Engineer: The target is a DUF4183 domain-containing protein from Lysinibacillus: MSIINHQSNLSKPFLSIPELNKNEQTLFKIPKKATIFEYYSVSDGYKKIFTNNDSLSGYGEQKIQDTENVSLYNLFINGVLQPSATYKIEDEKLILTTDDVPIKGSPIILQMILI

The starting nanobody, numbered sequentially, is: EVQLLESGGGLVQAGDSLRLSCAASGRTSRLNFMGWFRQAPGKEREFVAAIFRRSGYTYYADSVKGRFTISRDNAKNTVYLQMNSLKPEDTAIYYCAAPPQLQGNEIPSASGYDYWGQGTQVTVSS

The two are predicted to dock like this:
């Protein structure tokens, strides 16, 4: 066991929250040809920098892709979409820029959308 | 670093057309989403149009839909704004802009853009 399909992993543990944000009329009209990649991790209660080594087992090989390979990012922590000012992507790292750290066990989902 | 340079502004009459260009130079590989803002005297900068350069997908402010067309030439790292049926209320300094990263599912307000051109004046006389 080493590689798990991205779709099968997404549909089970974190199904309900990310899909609610995609098709609101106040949001970007995302083309149906858009490709979505997702990175999954969990907060340890201490770190603010998440790398590819922090990805959850069982969700396949997950890569935090840099801006030149991604059209837009969405970050969900505990299912809550994070404001753009609270994080940045740099050198294939997710960097939380707030003073607070997510509570231990909080699911972290970085959505990377190619338009 | 990234530099954005607008050109093509000028004085025209109502009903005329004008084409603006925004040439990007420097580290342009990160500039996928690019847009135009404008600022009339005494007003805040307002969104006009934007494009995802890779896909060609476009977005427009309601005030310019049907009259303005944004396009790109990726070989030249250039974005264009074709402005047709110009009105006196289109008079403004037009700025090309790009965010360093696009985050969230909404078109960013002006504060979400770090790269700005110097601007080019468009004046539409009645």

Analyst: Every structure and binding verdict here is a prediction from a modeled interface, not a measurement.

Engineer: Any binding benefit from the binder mutations Tyr59→Pro, Gln101→Asn and Glu106→Met?

Analyst: None; they are a large predicted liability, leaving no reliable pose. Tyr59 normally rests on target Phe28 and hydrogen-bonds to target Lys29's backbone, while Gln101 reaches target Thr67 and Ile89. Proline and the shorter asparagine probably cannot stand in.

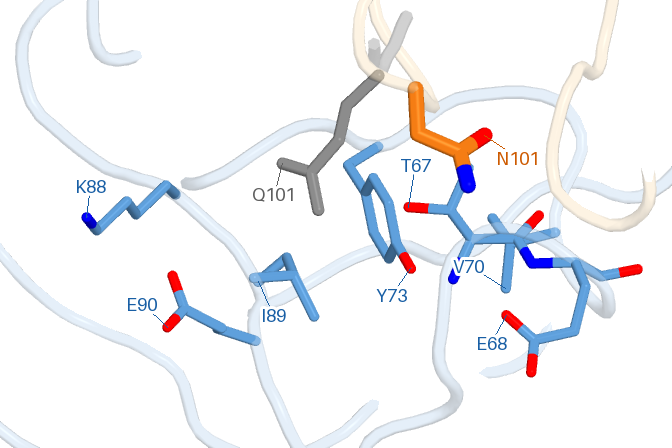
Gln101→Asn near target Thr67 and Ile89, with the old side chain gray, the new orange and target residues blue. The close-ups each come from a single predicted structure, whose polar contacts are dashed; the text goes by what most predictions agree on, which may be fewer bonds.

Engineer: With Arg30→Tyr, Ser55→Asn and Tyr59→Glu, would binding get stronger?

Analyst: No, it is expected to weaken sharply, with no dependable pose. Tyrosine cannot keep CDR1 Arg30's salt bridge to target Glu68, and glutamate likely suits target Phe28 poorly.

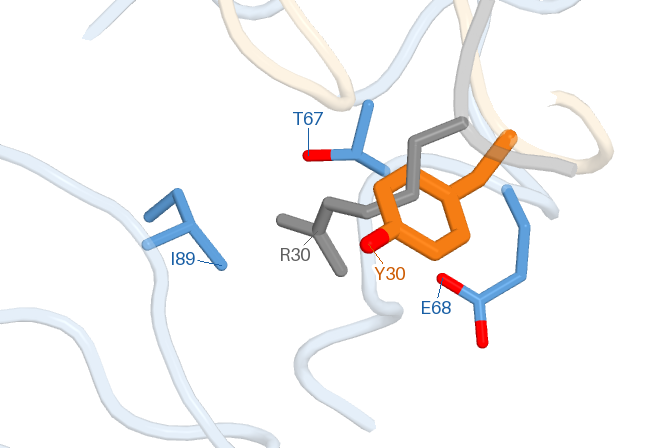
Arg30→Tyr near target Thr67 and Glu68.

Engineer: Is the mutant with Asn32→His, Phe52→Tyr and Ser55→Asn predicted to bind better?

Analyst: No, predicted far worse, and its placement is uncertain. Asn32 hydrogen-bonds to target Ser71, and Phe52 and Ser55 touch target Ile115. All three grow, so crowding is plausible.

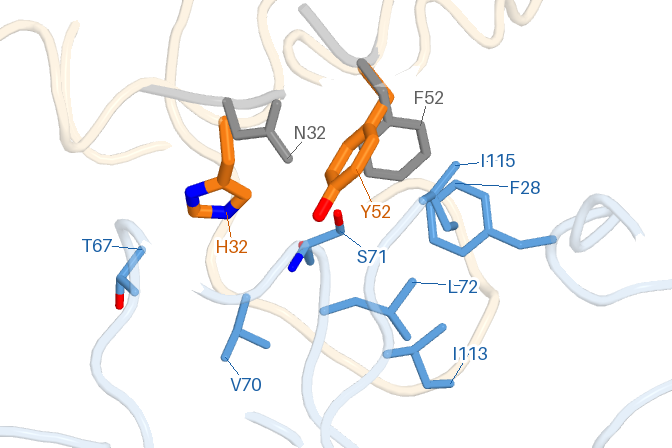
Phe52→Tyr and Asn32→His near target Phe28, Ser71 and Ile115.

Engineer: Do Pro100→Ala, Gly104→Pro and Pro108→Gly in CDR3 make binding less or more avid?

Analyst: Far more avid, by prediction, so this becomes the baseline. Gly104's backbone hydrogen bonds to target Tyr73 and Asn74 give way to a proline ring against target Ile30, Leu72 and Asn74. The pose shifts, bringing framework Phe47 onto target Phe28. Relocating prolines may reshape the loop favorably, though no mutation earns credit alone.

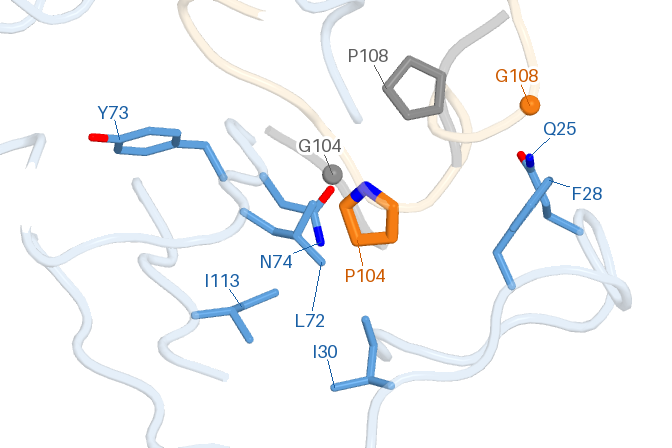
Gly104→Pro and Pro108→Gly near target Phe28, Ile30 and Leu72.

Engineer: Any benefit from Leu102→Tyr, Pro104→Glu and Ile107→Val?

Analyst: None; the predicted loss is large, with no credible pose. All three original residues touch target Leu72, and added bulk and charge probably fit that greasy patch badly.

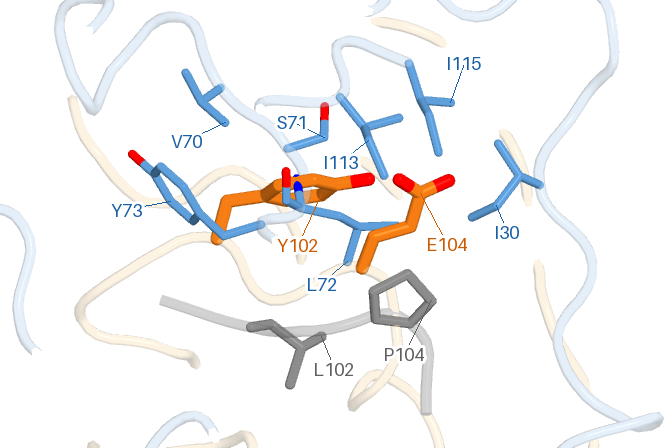
Pro104→Glu and Leu102→Tyr near target Ile30 and Leu72.

Engineer: If the binder carried Ser55→Gly, Gln103→Asn and Pro104→Leu, would it bind more strongly?

Analyst: No, modeled binding weakens greatly. Gly55 lets go of target Ile115, and the shorter Asn103 keeps its hydrogen bonds but loses packing against target Tyr73, Asn74 and Tyr87. Leu104 adds a backbone bond to target Tyr73, apparently not enough to compensate.

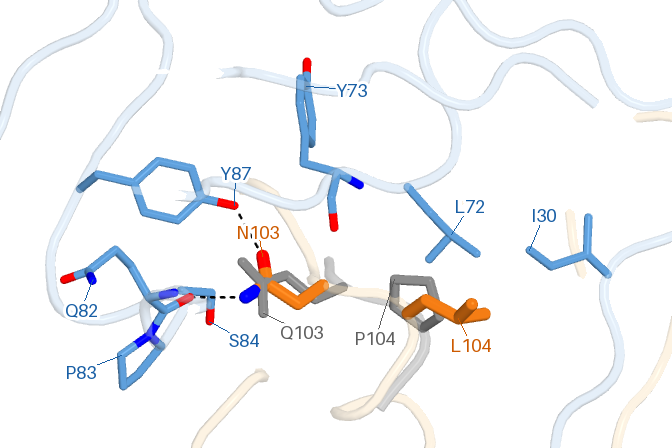
Gln103→Asn and Pro104→Leu near target Leu72, Tyr73 and Tyr87.

Engineer: Is the Phe33→Leu, Pro99→Val and Leu102→Val mutant the better binder?

Analyst: Yes, predicted better, and it is the new baseline. Val102 preserves leucine's contact with target Leu72 and backbone bond to target Tyr73. Positions 33 and 99 make no lasting target contact before or after. Arg54 gains a hydrogen bond to target Val70's backbone and Ala100 meets target Thr67, so the benefit may be indirect.

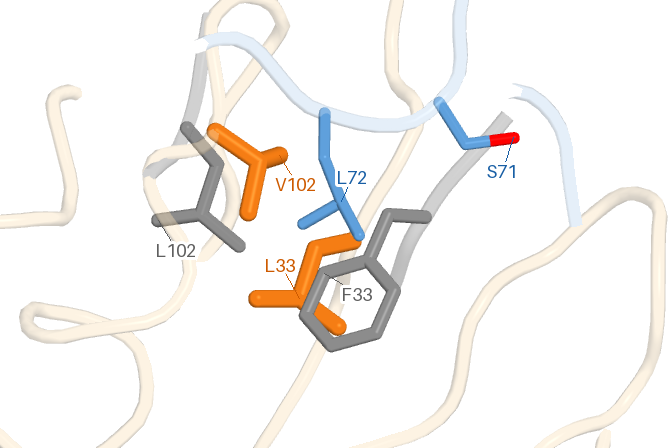
Leu102→Val and Phe33→Leu near target Ser71 and Leu72.

Engineer: Less or more avid with Tyr59→Leu, Ala100→Arg and Gln101→Ala?

Analyst: Much less avid, as modeled. Leu59 still touches target Phe28 but cannot bond to target Lys29. Ala101 gives up glutamine's hydrogen bonds to the backbone of target Tyr87 and Ile89. Arg100 picks up the latter, but Val102 and Pro104 lose hydrophobic contacts.

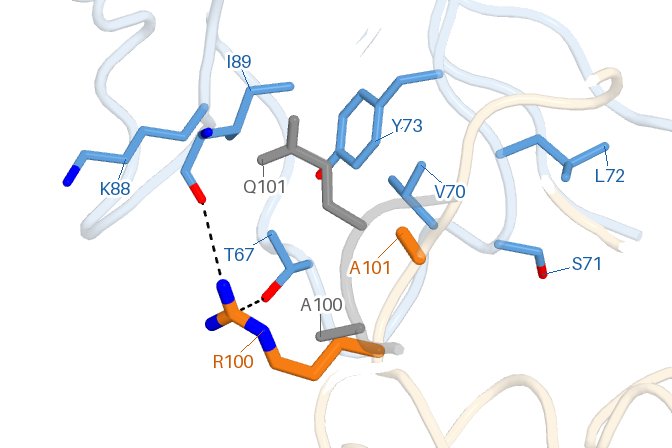
Gln101→Ala and Ala100→Arg near target Thr67, Tyr73 and Ile89.

Engineer: Any benefit from Ala100→Pro, Glu106→Asp and Gly108→Pro?

Analyst: None; they are a heavy predicted liability. The shorter Asp106 keeps one hydrogen bond to target Ser84 but loses glutamate's backbone bond and packing there. The pose shifts, and Pro104 leaves target Ile30. The restored prolines may constrain CDR3 unfavorably.

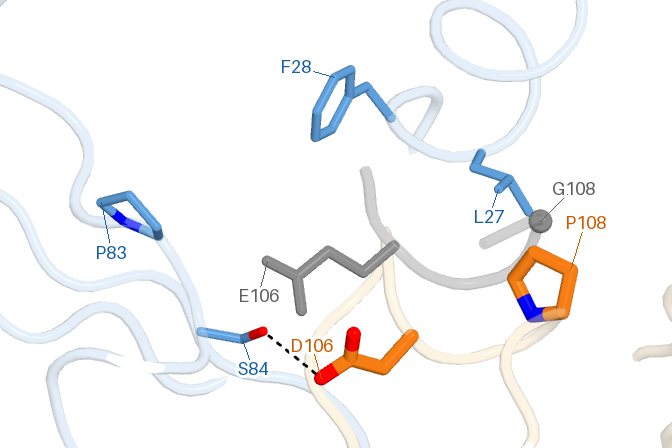
Glu106→Asp and Gly108→Pro near target Leu27 and Ser84.

Engineer: Would Ala100→His, Val102→Leu and Gln103→Ile strengthen binding?

Analyst: No, it is predicted to weaken severely, without a trustworthy pose. Isoleucine's side chain cannot make Gln103's hydrogen bonds to target Gln82 and Tyr87. Earlier baselines accommodate Leu102, so suspicion falls more on the other two.

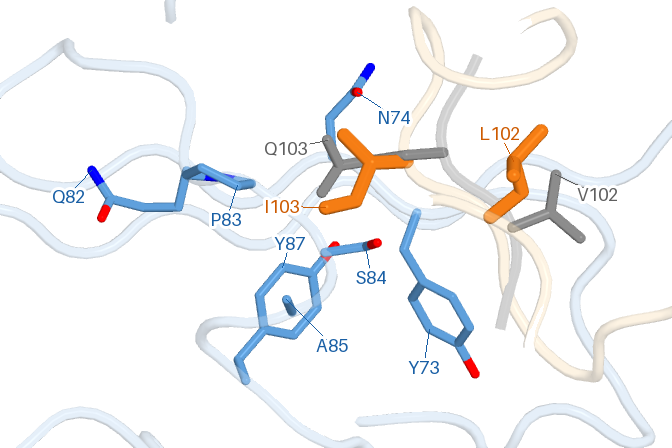
Gln103→Ile and Val102→Leu near target Tyr73, Gln82 and Tyr87.

Engineer: Is the mutant with Arg54→Gln, Asn105→Pro and Ile107→Val the better binder?

Analyst: No, predicted far worse, with its docking unresolved. Arg54 in CDR2 hydrogen-bonds to the backbone of target Glu68 and Val70, which glutamine may not reach. Valine offers target Phe28 less surface, and proline could distort CDR3.

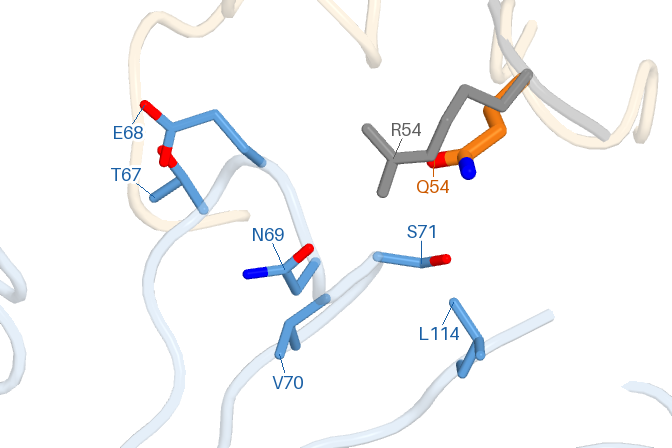
Arg54→Gln near target Glu68 and Val70.

Engineer: Do Tyr57→Glu, Tyr59→Leu and Pro104→Thr bind the target less or more avidly?

Analyst: Less avidly, by prediction. Glu57 lacks the ring that covers target Pro31, and Leu59 again drops the bond to target Lys29. Thr104 hydrogen-bonds to target Asn74 but trades target Ile30 and Leu72 for Leu20 and Phe28.

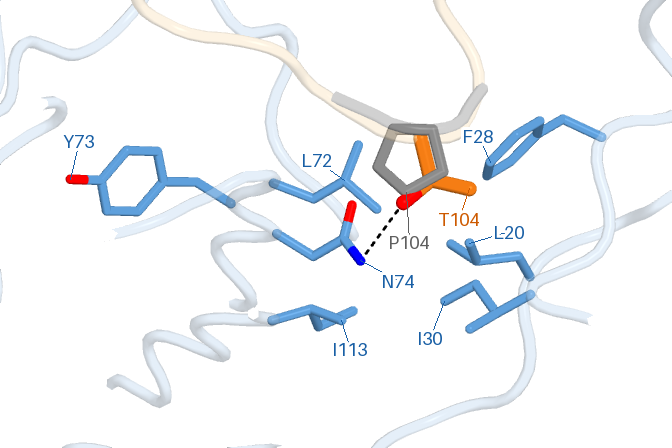
Pro104→Thr near target Phe28, Ile30, Leu72 and Asn74.

Engineer: Any benefit from Asn32→Ala, Gln103→Asn and Asn105→Ala?

Analyst: None; the computed penalty is large. Ala32 cannot make asparagine's hydrogen bonds to the backbone of target Thr67 and Val70, and Asn103 loses target Ser84 and Tyr87, suggesting that glutamine's length matters. Position 105 only grazes the target either way.

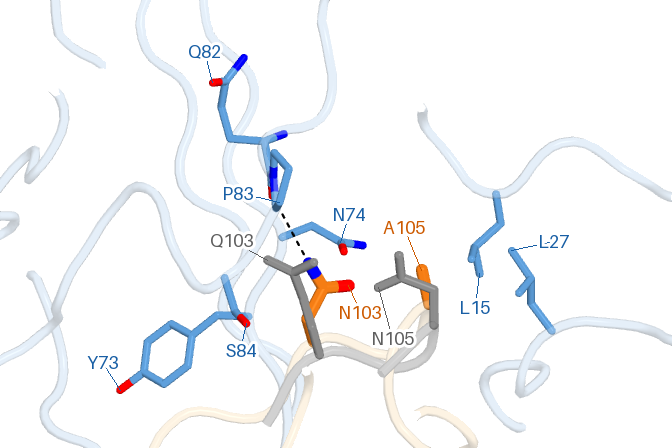
Gln103→Asn and Asn105→Ala near target Leu27, Gln82 and Ser84.

Engineer: With Val102→Ser, Glu106→Gln and Gly108→Tyr, would binding get stronger?

Analyst: No, it is expected to fall steeply, and no convincing pose emerges. Serine offers target Leu72 little hydrophobic surface, glutamine removes the charge beside target Ser84, and tyrosine may crowd the loop.

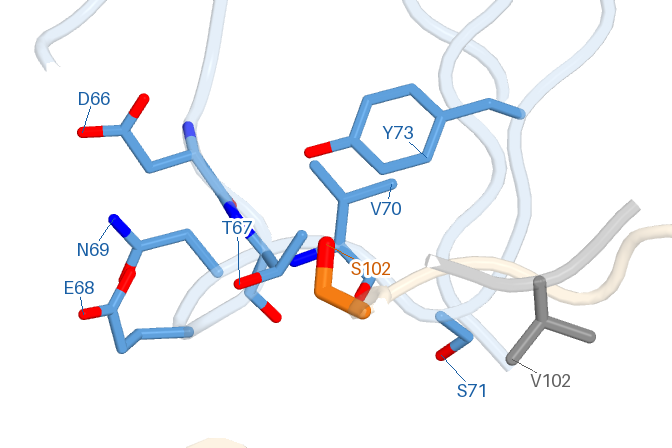
Val102→Ser near target Val70, Ser71 and Tyr73.

Engineer: Is the Tyr59→His, Val102→Thr and Ile107→Glu mutant the better binder?

Analyst: No, predicted far worse, with no reliable placement. Tyr59 and Ile107 lie against target Phe28, and Val102 against target Leu72. Making all three more polar likely spoils that packing.

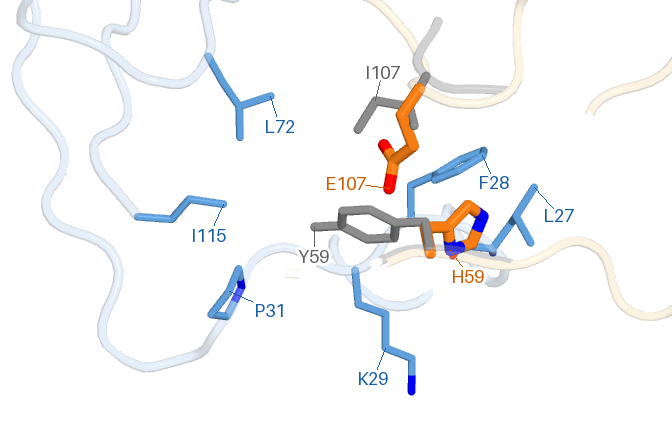
Tyr59→His and Ile107→Glu near target Phe28 and Lys29.

Engineer: Less or more avid with Phe52→Gly, Arg54→Lys and Glu106→Lys?

Analyst: Far less avid in the model, and the pose is uncertain. Glycine removes the ring lying against target Ser71, Leu72 and Ile115. Lys54 lacks arginine's forked hydrogen-bonding tip, and Lys106 reverses the charge by target Ser84. Any of these could contribute.

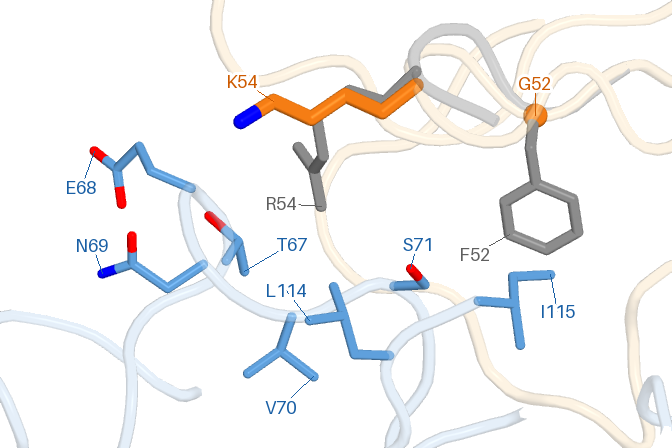
Arg54→Lys and Phe52→Gly near target Glu68, Val70 and Ile115.

Engineer: Which design comes out best?

Analyst: The one carrying Phe33→Leu, Pro99→Val, Pro100→Ala, Leu102→Val, Gly104→Pro and Pro108→Gly, confidently modeled and predicted to bind far better than the start: EVQLLESGGGLVQAGDSLRLSCAASGRTSRLNLMGWFRQAPGKEREFVAAIFRRSGYTYYADSVKGRFTISRDNAKNTVYLQMNSLKPEDTAIYYCAAVAQVQPNEIGSASGYDYWGQGTQVTVSS

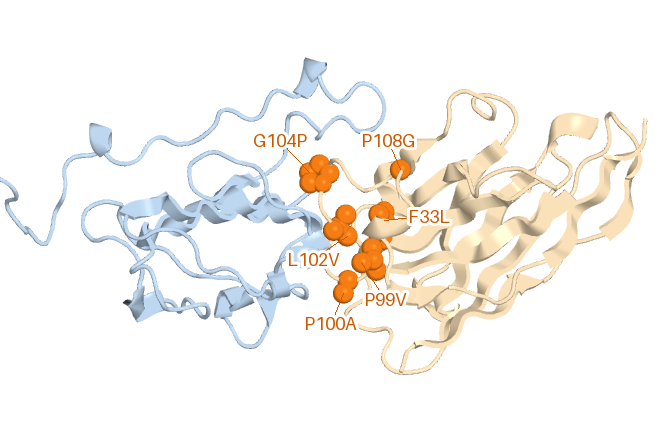
The final complex, target pale blue and binder pale orange, with side chains that differ from the start as orange spheres.

Engineer: What does this target want from a binder?

Analyst: The predictions favor hydrophobic cover for target Phe28, Ile30, Pro31, Leu72 and Ile115. The binder supplies it with aromatic rings at 47, 52, 57 and 59 and with Val102, Pro104 and Ile107, while Val102's backbone pairs with target Tyr73.

They also favor polar side chains with enough reach: binder Asn32 and Arg54 for the target backbone from Thr67 to Val70, and binder Gln101, Gln103 and Glu106 for the stretch from Gln82 to Ile89. Small residues are preferred at binder positions 100 and 108.

They disfavor shortening those polar side chains, replacing Tyr59, putting polar groups into the hydrophobic patch, and restoring the prolines at 100 and 108. Since mutations always come in groups, each single-position preference remains an inference.